Designing a minibinder for a DUF309 domain-containing protein

A phenylalanine sits on one helix of our target, offering a flat, oily ring in a neighbourhood full of glutamates and arginines. The target is a bacterial DUF309 domain-containing protein, and we are going to fit an 85-residue helical minibinder against it. Every structure and every effect on binding we discuss is a computed prediction, with no laboratory measurement behind it.

Here is the target: MLPDPWVERAWEIHRQLECLPVGTILKATVWLEERHRKAPHWKTAVAIALHYLVLAIREEGQAHADMIEEYLFRAVRWREAAILRLNEICPPTVRQGSGISCGH

And here is the starting binder: NVVLGVYAARKTLLKKSKNPKVKKALKPLIKKMKPAVKIAKKAAAGPKAPSKKELKKEAKKLKKKGKVSPLAIEALEEAVETVPD

Folding the sequences together gives this model.
């Protein structure tokens, strides 16, 4: 597993969204968290994790260590939540055997 | 394990960031969380892992020192809780 696929994805999204205010990104993140709370889904958790990573990237210019820390911890926690929910739908044994289990 | 994930994410941001002020902020954060990373690596060690009880003692001792952020301590306690009894 590549150690940084989520951070690399977040950098791509950051470039696409750089014209938007940070406040807009934060409002979207809060909306996604509320949506996930009402109807949990692994795709929503992925979106939340990526938004927190983008927020961490955007805060780099402010150099507020506490804000960078908070966003990174939230991003990683949501990544773990997304993985857990994905595993409920497609267990690791199924994914690990996908090339083998195509005939099973 | 959240502790190890944040550690890896911080190192990646350090590499990719072009802002020297952010690099200066990230380096101490990475350094300060290393004691929590060491315990989290022990928790993830599988057959060589210390007992859950021993890891809880190490985490509590680190928490009382106050040098590691509350966010990292919380994540470490969660990682230690996943260790089999």
């Amino acid at each position: 597993m590549l150690p940084d696929p989520w951070v690399e994805r977040a950098w791509e999204i950051h470039r696409q969204l750089e014209c938007l205010p940070v406040g807009t990104i934060l409002k979207a993140t809060v909306w996604l968290e509320e949506r996930h709370r009402k109807a949990p889904h692994w795709k929503t958790a992925v979106a939340i994790a990526l938004h927190y990573l983008v927020l961490a990237i955007r805060e780099e210019g402010q150099a507020h260590a506490d804000m960078i820390e908070e966003y990174l911890f939230r991003a990683v926690r949501w990544r773990e939540a997304a993985i857990l929910r994905l595993n409920e739908i497609c267990p690791p044994t199924v994914r690990q055997g996908s090339g083998i289990s195509c005939g099973h | 394990n959240v502790v190890l994930g944040v550690y890896a994410a911080r190192k990646t941001l350090l590499k990719k960031s072009k802002n020297p002020k952010v690099k200066k902020a990230l380096k101490p954060l990475i350094k300060k969380m290393k004691p929590a990373v060491k315990i989290a690596k022990k928790a993830a060690a599988g057959p060589k892992a210390p007992s859950k009880k021993e890891l809880k003692k190490e985490a509590k001792k680190l928490k009382k020192k106050g040098k590691v952020s509350p966010l990292a301590i919380e994540a470490l306690e969660e990682a230690v809780e996943t260790v089999p009894d």

That phenylalanine is target F73. Around it gather binder V2 and V6 from helix 1, and L71, A72 and A75 from helix 4. Further along helix 1, binder L13 lies against target W11 and L72, while polar binder side chains reach the target's E8, E60 and E69. We build each mutant on the best design so far, which I'll call the working design, and judge it against that design.

We begin with K16L, A36V, P47K and I73L, and predicted affinity falls sharply. Binder K16, on helix 1, normally rests on target W11 and forms a salt bridge with E8, whereas the other three positions have no lasting contact. The mutant has no reliable placement on the target. Leucine cannot supply that salt bridge, which makes it a suspect, but the other changes could be disturbing the binder's own fold.

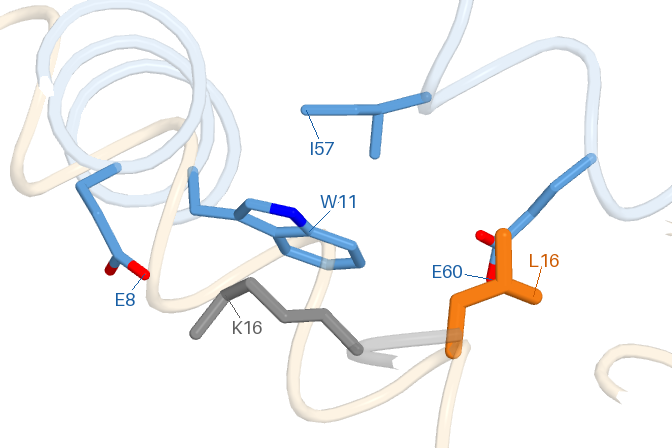
K16L is overlaid on the earlier pose near target E8, W11 and E60, with the old side chain in gray, the new in orange and target residues in blue. These views use one predicted model apiece and draw its polar contacts as dashes; the text follows the consensus of the predictions, so the two can differ.

Now take L29I alone. This mutant is expected to be a much weaker binder. The leucine, on helix 2, sits against target A65, and with isoleucine the model cannot settle on a complex. The two side chains have the same atoms, but isoleucine branches right next to the backbone. Plausibly that shape fits poorly where the binder's helix approaches a small target alanine.

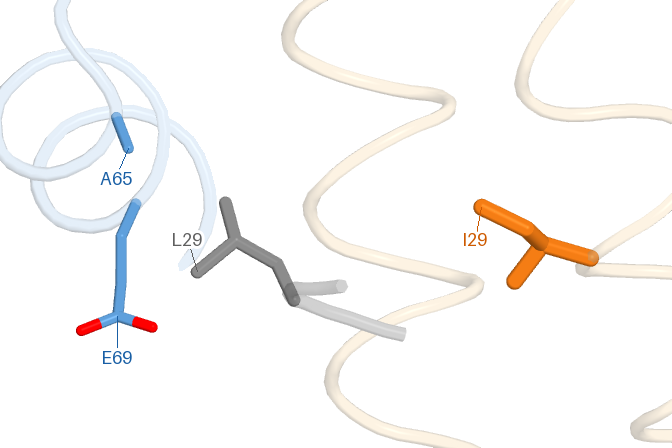
L29I is overlaid on the earlier pose beside target A65 and E69.

With G5Q, R10M, T12S and L71E, the ranking hardly moves. On helix 1, binder Q5 lies on target V76 and hydrogen bonds to R79 and E80, where glycine made only glancing contact. Binder M10 still touches target E69 and L72 but lacks arginine's salt bridge, and S12 only grazes target V7, where threonine covered D4 and V7. On helix 4, binder E71 keeps leucine's contact with target F73, but trades packing on E69 and E70 for a like charge near E70. Gains and losses may cancel, and we keep the starting design.

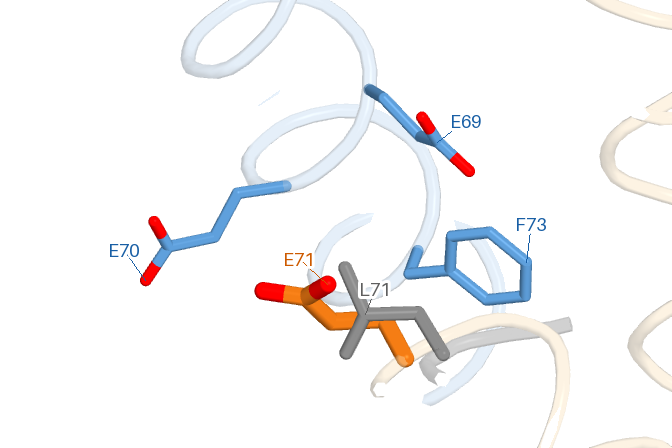
L71E is shown with target E69, E70 and F73.

Combine L13V, L26Q, E74S and E78V, and the design is far less likely to bind, by the model. Beforehand, binder L13 contacts target W11 and L72, and binder E78 pairs with target R77. Binder L26 and E74 merely brush target I68 and R77, respectively. No trustworthy complex emerges afterwards. A shorter hydrophobic side chain and a missing charge pair could both hurt, though this mutant cannot separate them.

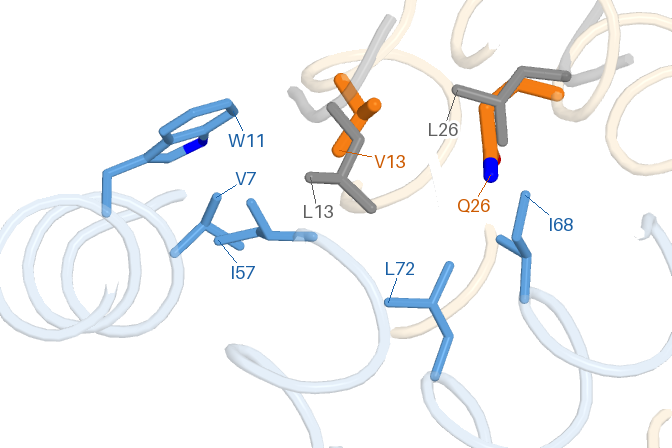
L13V and L26Q are overlaid on the earlier pose among target W11, I68 and L72.

The pair V6A and V22I ranks far worse. Binder V6 ordinarily nestles against target F73 and V76, and binder V22, on helix 2, against target E60. The mutant's position is too uncertain to give us new contacts. Alanine may leave a gap beside the ring, isoleucine may crowd the glutamate, or both.

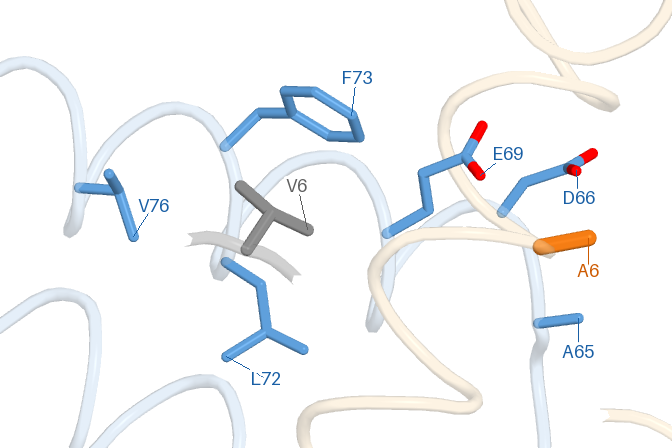
V6A is overlaid on the earlier pose, facing target L72, F73 and V76.

Next come N1F, V22I, L29R and E78H, and the modelled interaction gets much weaker. Binder N1 only skims target E80, but binder V22, L29 and E78 engage target E60, A65 and R77, respectively. No convincing arrangement replaces these contacts. Arginine brings a charge to a nonpolar contact and histidine removes one from a salt bridge, so there are several possible causes.

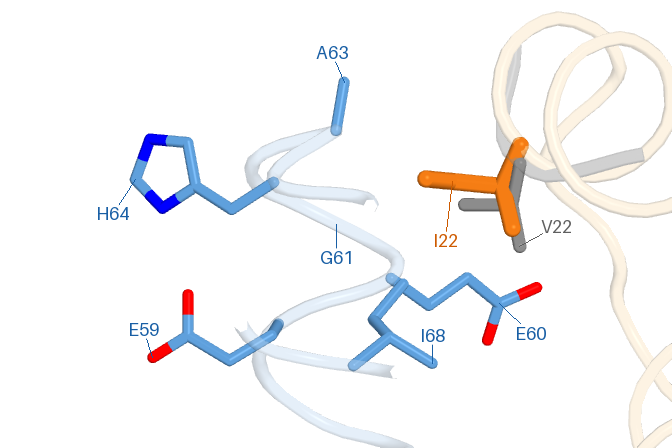
V22I is shown near target E60, A63 and I68.

What about R10Q with K11R, both on helix 1? Predicted affinity rises. Binder R10 gives up its salt bridge to target E69, and the glutamine only grazes target L72. Meanwhile binder R11 reaches target M1, where lysine had no regular partner. Elsewhere, binder V6 picks up target L72, binder L29 target I68, and binder M33 target F73. My inference is that broader hydrophobic packing outweighs the lost salt bridge, although neither change can take the credit alone. Both enter the working design.

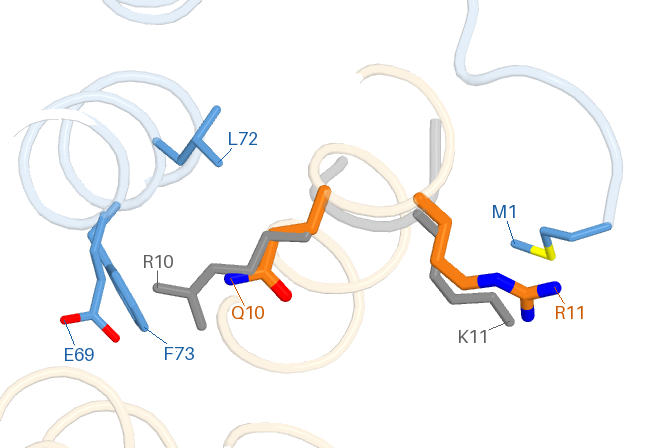
R10Q and K11R are shown with target M1, E69 and L72.

On that background we make R11L, K15A, V22S and K23R, and the mutant is expected to be a stronger binder. Binder L11 keeps the contact with target M1, while positions 15 and 23 have no lasting contact before or after. Binder V22, which by now leans on target I68, becomes a serine that hydrogen bonds to both the backbone and the side chain of target E60. Nearby, binder S17 regains its hydrogen bond to that glutamate, and binder K21 and A25 settle on target A63. A small hydroxyl group seems well suited to this polar edge, though serine is not tested by itself. We carry all four changes forward.

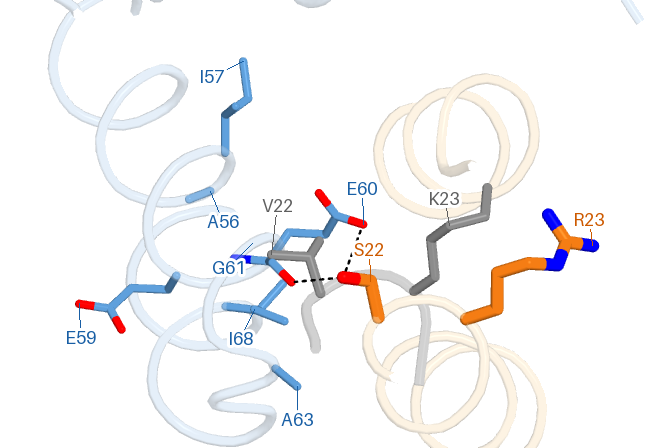
V22S and K23R are shown near target E60, G61, A63 and I68.

P50A leaves predicted affinity about where it is. Neither proline nor alanine in this binder loop makes a persistent contact with the target, so the interface has little to gain or lose. The proline stays.

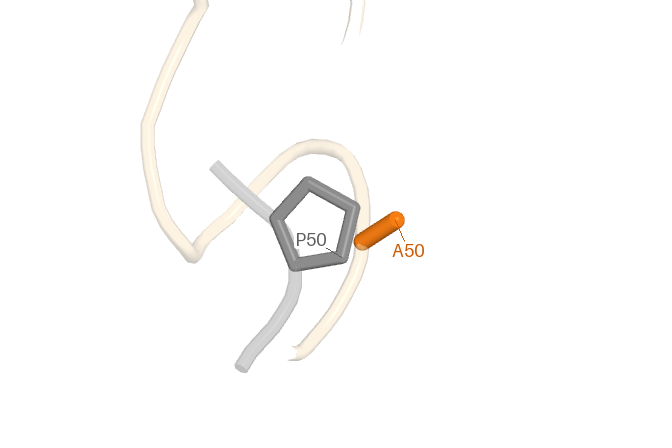
P50A is shown, with no target residue close enough to draw.

When S22K is paired with L71N, the ranking gets far worse. We remove the binder serine that bonds to target E60, together with the leucine that spans target E69, E70 and F73, and the model finds no dependable way to dock the result. Lysine might look attractive beside a glutamate, but it may be too long for this spot, and asparagine is a poor substitute for leucine's oily surface. Either could be responsible.

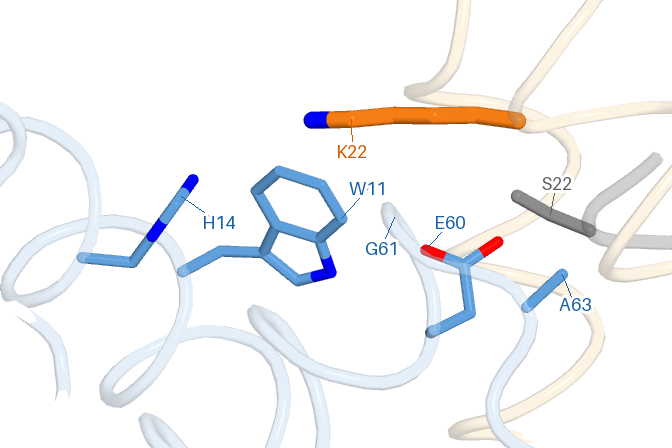
S22K is overlaid on the earlier pose near target W11, E60 and A63.

The single change L29Y ranks about level with the working design. Binder L29 currently touches target A65, I68 and E69, and tyrosine exchanges I68 for D66. Binder A9 and Q10 gain target L72, and binder S22 gains target A63, while binder L26 loses target E60. So there is room for a larger residue here, which supports the idea that isoleucine's trouble is its branching. We keep leucine.

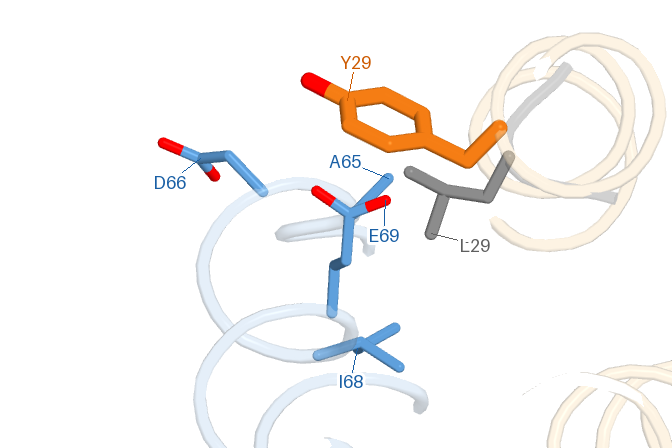
L29Y is shown with target A65, D66, I68 and E69.

Try K16Y with L71I, and predicted affinity falls steeply. The original binder residues hold separate parts of the site, K16 at target E8 and W11, and L71 around target F73. The mutant cannot be placed with any certainty. Tyrosine lacks the charge for a salt bridge, and isoleucine reshapes a packing surface, but we cannot divide the loss between them.

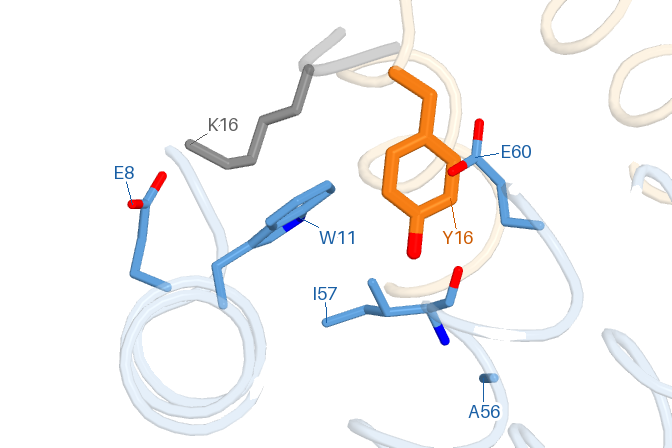
K16Y is overlaid on the earlier pose beside target E8, W11 and E60.

A mutant carrying V2I, K16F, S22I and A25I is much less likely to bind, by the model. Here the binder shifts on the target. Binder I2 loses valine's hold on target F73, V76 and R77, and binder F16 loses lysine's on target E8 and W11. Binder I22 leaves target E60 for W11, and binder I25 moves from target A63 to E60 and I68. Binder S17, K21 and L26 lose contacts too. Extra hydrophobic bulk apparently cannot replace the specific contacts that position the helices.

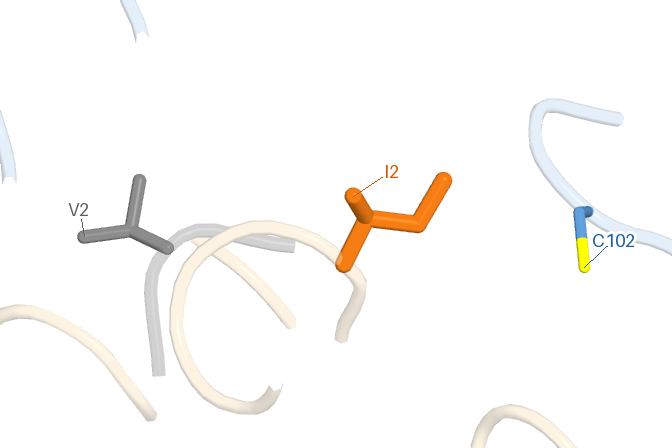
V2I is shown near target C102, with the old binder laid onto the new pose.

With V2D alone, the modelled interaction gets weaker. Binder V2 covers target F73, V76 and R77. Aspartate keeps the V76 contact and forms a salt bridge with R77, but it leaves the ring and sits close to the like charge of target E80. Elsewhere, binder A72 gains target F73 and binder L29 loses target E69. The new charge pair seems not to repay the lost packing and the repulsion.

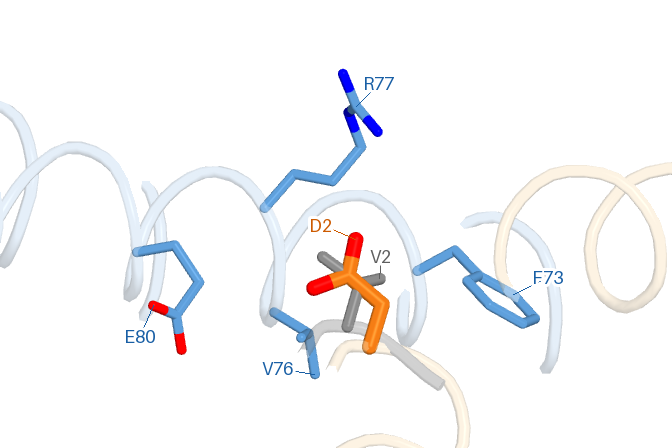
V2D is shown with target F73, V76, R77 and E80.

Now we make L13V by itself, and it is expected to be a far weaker binder. In the working design, binder L13 reaches from helix 1 to target V7 and L72. With valine, no credible complex forms. Valine is shorter and less comfortable in a helix, so it probably fails to fill this hydrophobic patch. That suggests it could also account for much of the loss in the earlier mutant that included it.

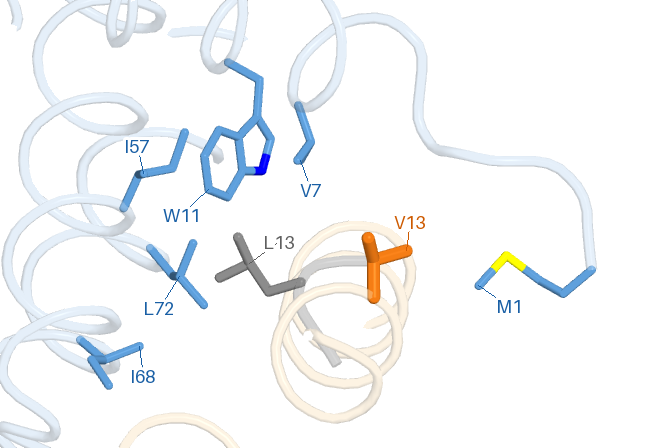
L13V is overlaid on the earlier pose among target V7, W11, I57 and L72.

Q10R and L11K restore two starting residues, and the design ranks worse. Binder R10 recovers the salt bridge to target E69 and the packing on L72 that glutamine lacks, and binder K11 touches target M1 as leucine does. But binder A25 loses target A63, and binder L29 loses target I68 and E69. Once more this salt bridge comes with sparser packing along helix 2, although the two positions again change together. Q10 and L11 stay.

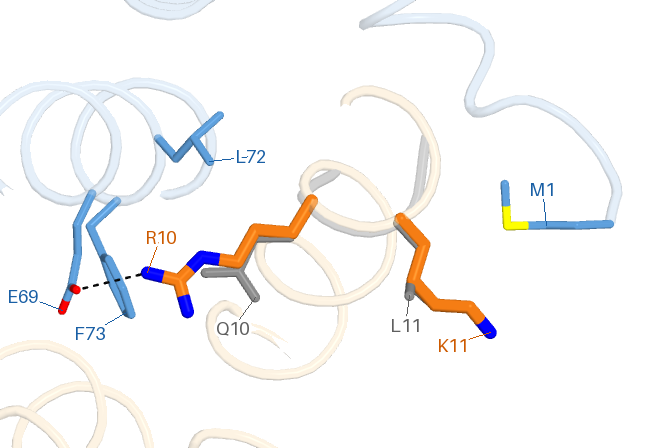
Q10R and L11K are shown with target M1, E69 and L72.

We turn to P28N, on helix 2, and predicted affinity rises. Neither residue has a sustained contact with the target, so the contacts do not explain this. Proline lacks the backbone hydrogen that a helix uses for bonding, and replacing it may steady the helix just beside binder L29. N28 joins the working design.

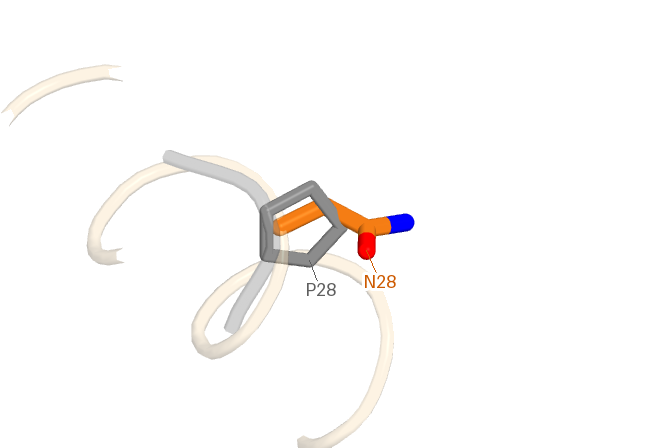
P28N is shown, with no target residue within drawing range.

Put together L13E, L29S, L71S and A72T, and the modelled interaction gets far weaker. Before the changes, binder L13 lies on target L72, binder L29 on target A65, I68 and E69, and binder L71 on target E70 and F73, with binder A72 just brushing the ring. Afterwards the binder has no well-defined position. Polar replacements on three helices at once probably strip away too much hydrophobic surface.

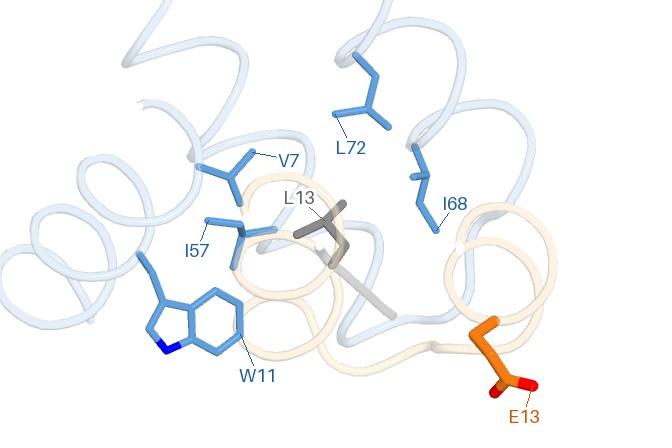
L13E is overlaid on the earlier pose near target V7, W11, I68 and L72.

L26F with E74Q makes the design less likely to bind, by the model. On helix 2, binder F26 keeps leucine's contact with target E60 and adds I68, and binder L13 gains target I57. On helix 4, position 74 only skims target R77 either way. These added contacts do not account for the decline. Strain from the larger ring, or a lost attraction to the arginine, is a possibility. We keep neither change.

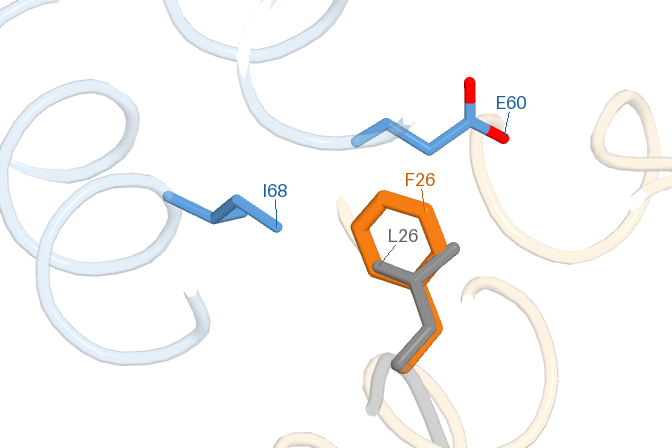
L26F is shown with target E60 and I68.

The best design overall is therefore the one that acquires P28N. Relative to the start it carries R10Q, K11L, K15A, V22S, K23R and P28N, it ranks far better, and its interface is predicted with confidence.

Here is its sequence: NVVLGVYAAQLTLLAKSKNPKSRKALKNLIKKMKPAVKIAKKAAAGPKAPSKKELKKEAKKLKKKGKVSPLAIEALEEAVETVPD

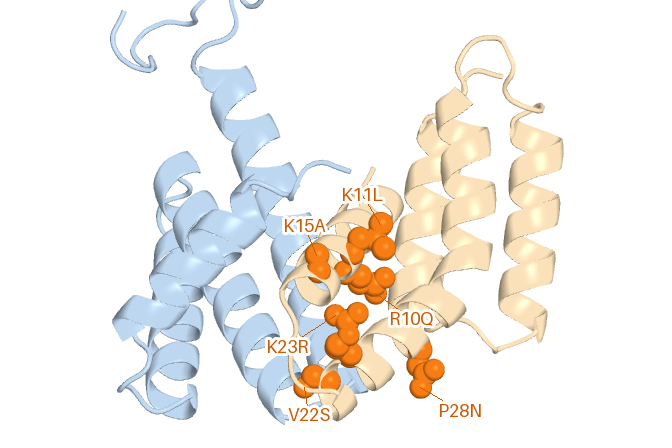
The whole final complex is shown with the target in pale blue, the binder in pale orange and the side chains that differ from the start as orange spheres.

So what does this target want? The predictions favor a hydrophobic centre, with binder V2, V6, M33, L71 and A75 around target F73, binder L13 on target L72, and binder L29 across target A65, I68 and E69. The single changes give the clearest advice: prefer valine to aspartate at binder position 2, leucine to valine at 13, and leucine or tyrosine to isoleucine at 29. Next door, at 28, they favor asparagine over proline.

Around that centre, the predictions favor well-placed polar groups: binder K16 at target E8 and W11, the small serines S17 and S22 at target E60, and binder E78 at target R77. They also prefer glutamine at binder position 10 with leucine at 11, against target M1, to the original charged pair. This advice is less certain, because it rests on modelled contacts and combined changes. Avoid making the central leucines polar, and be wary of buying a salt bridge at the cost of packing, since an added contact here does not by itself raise predicted affinity.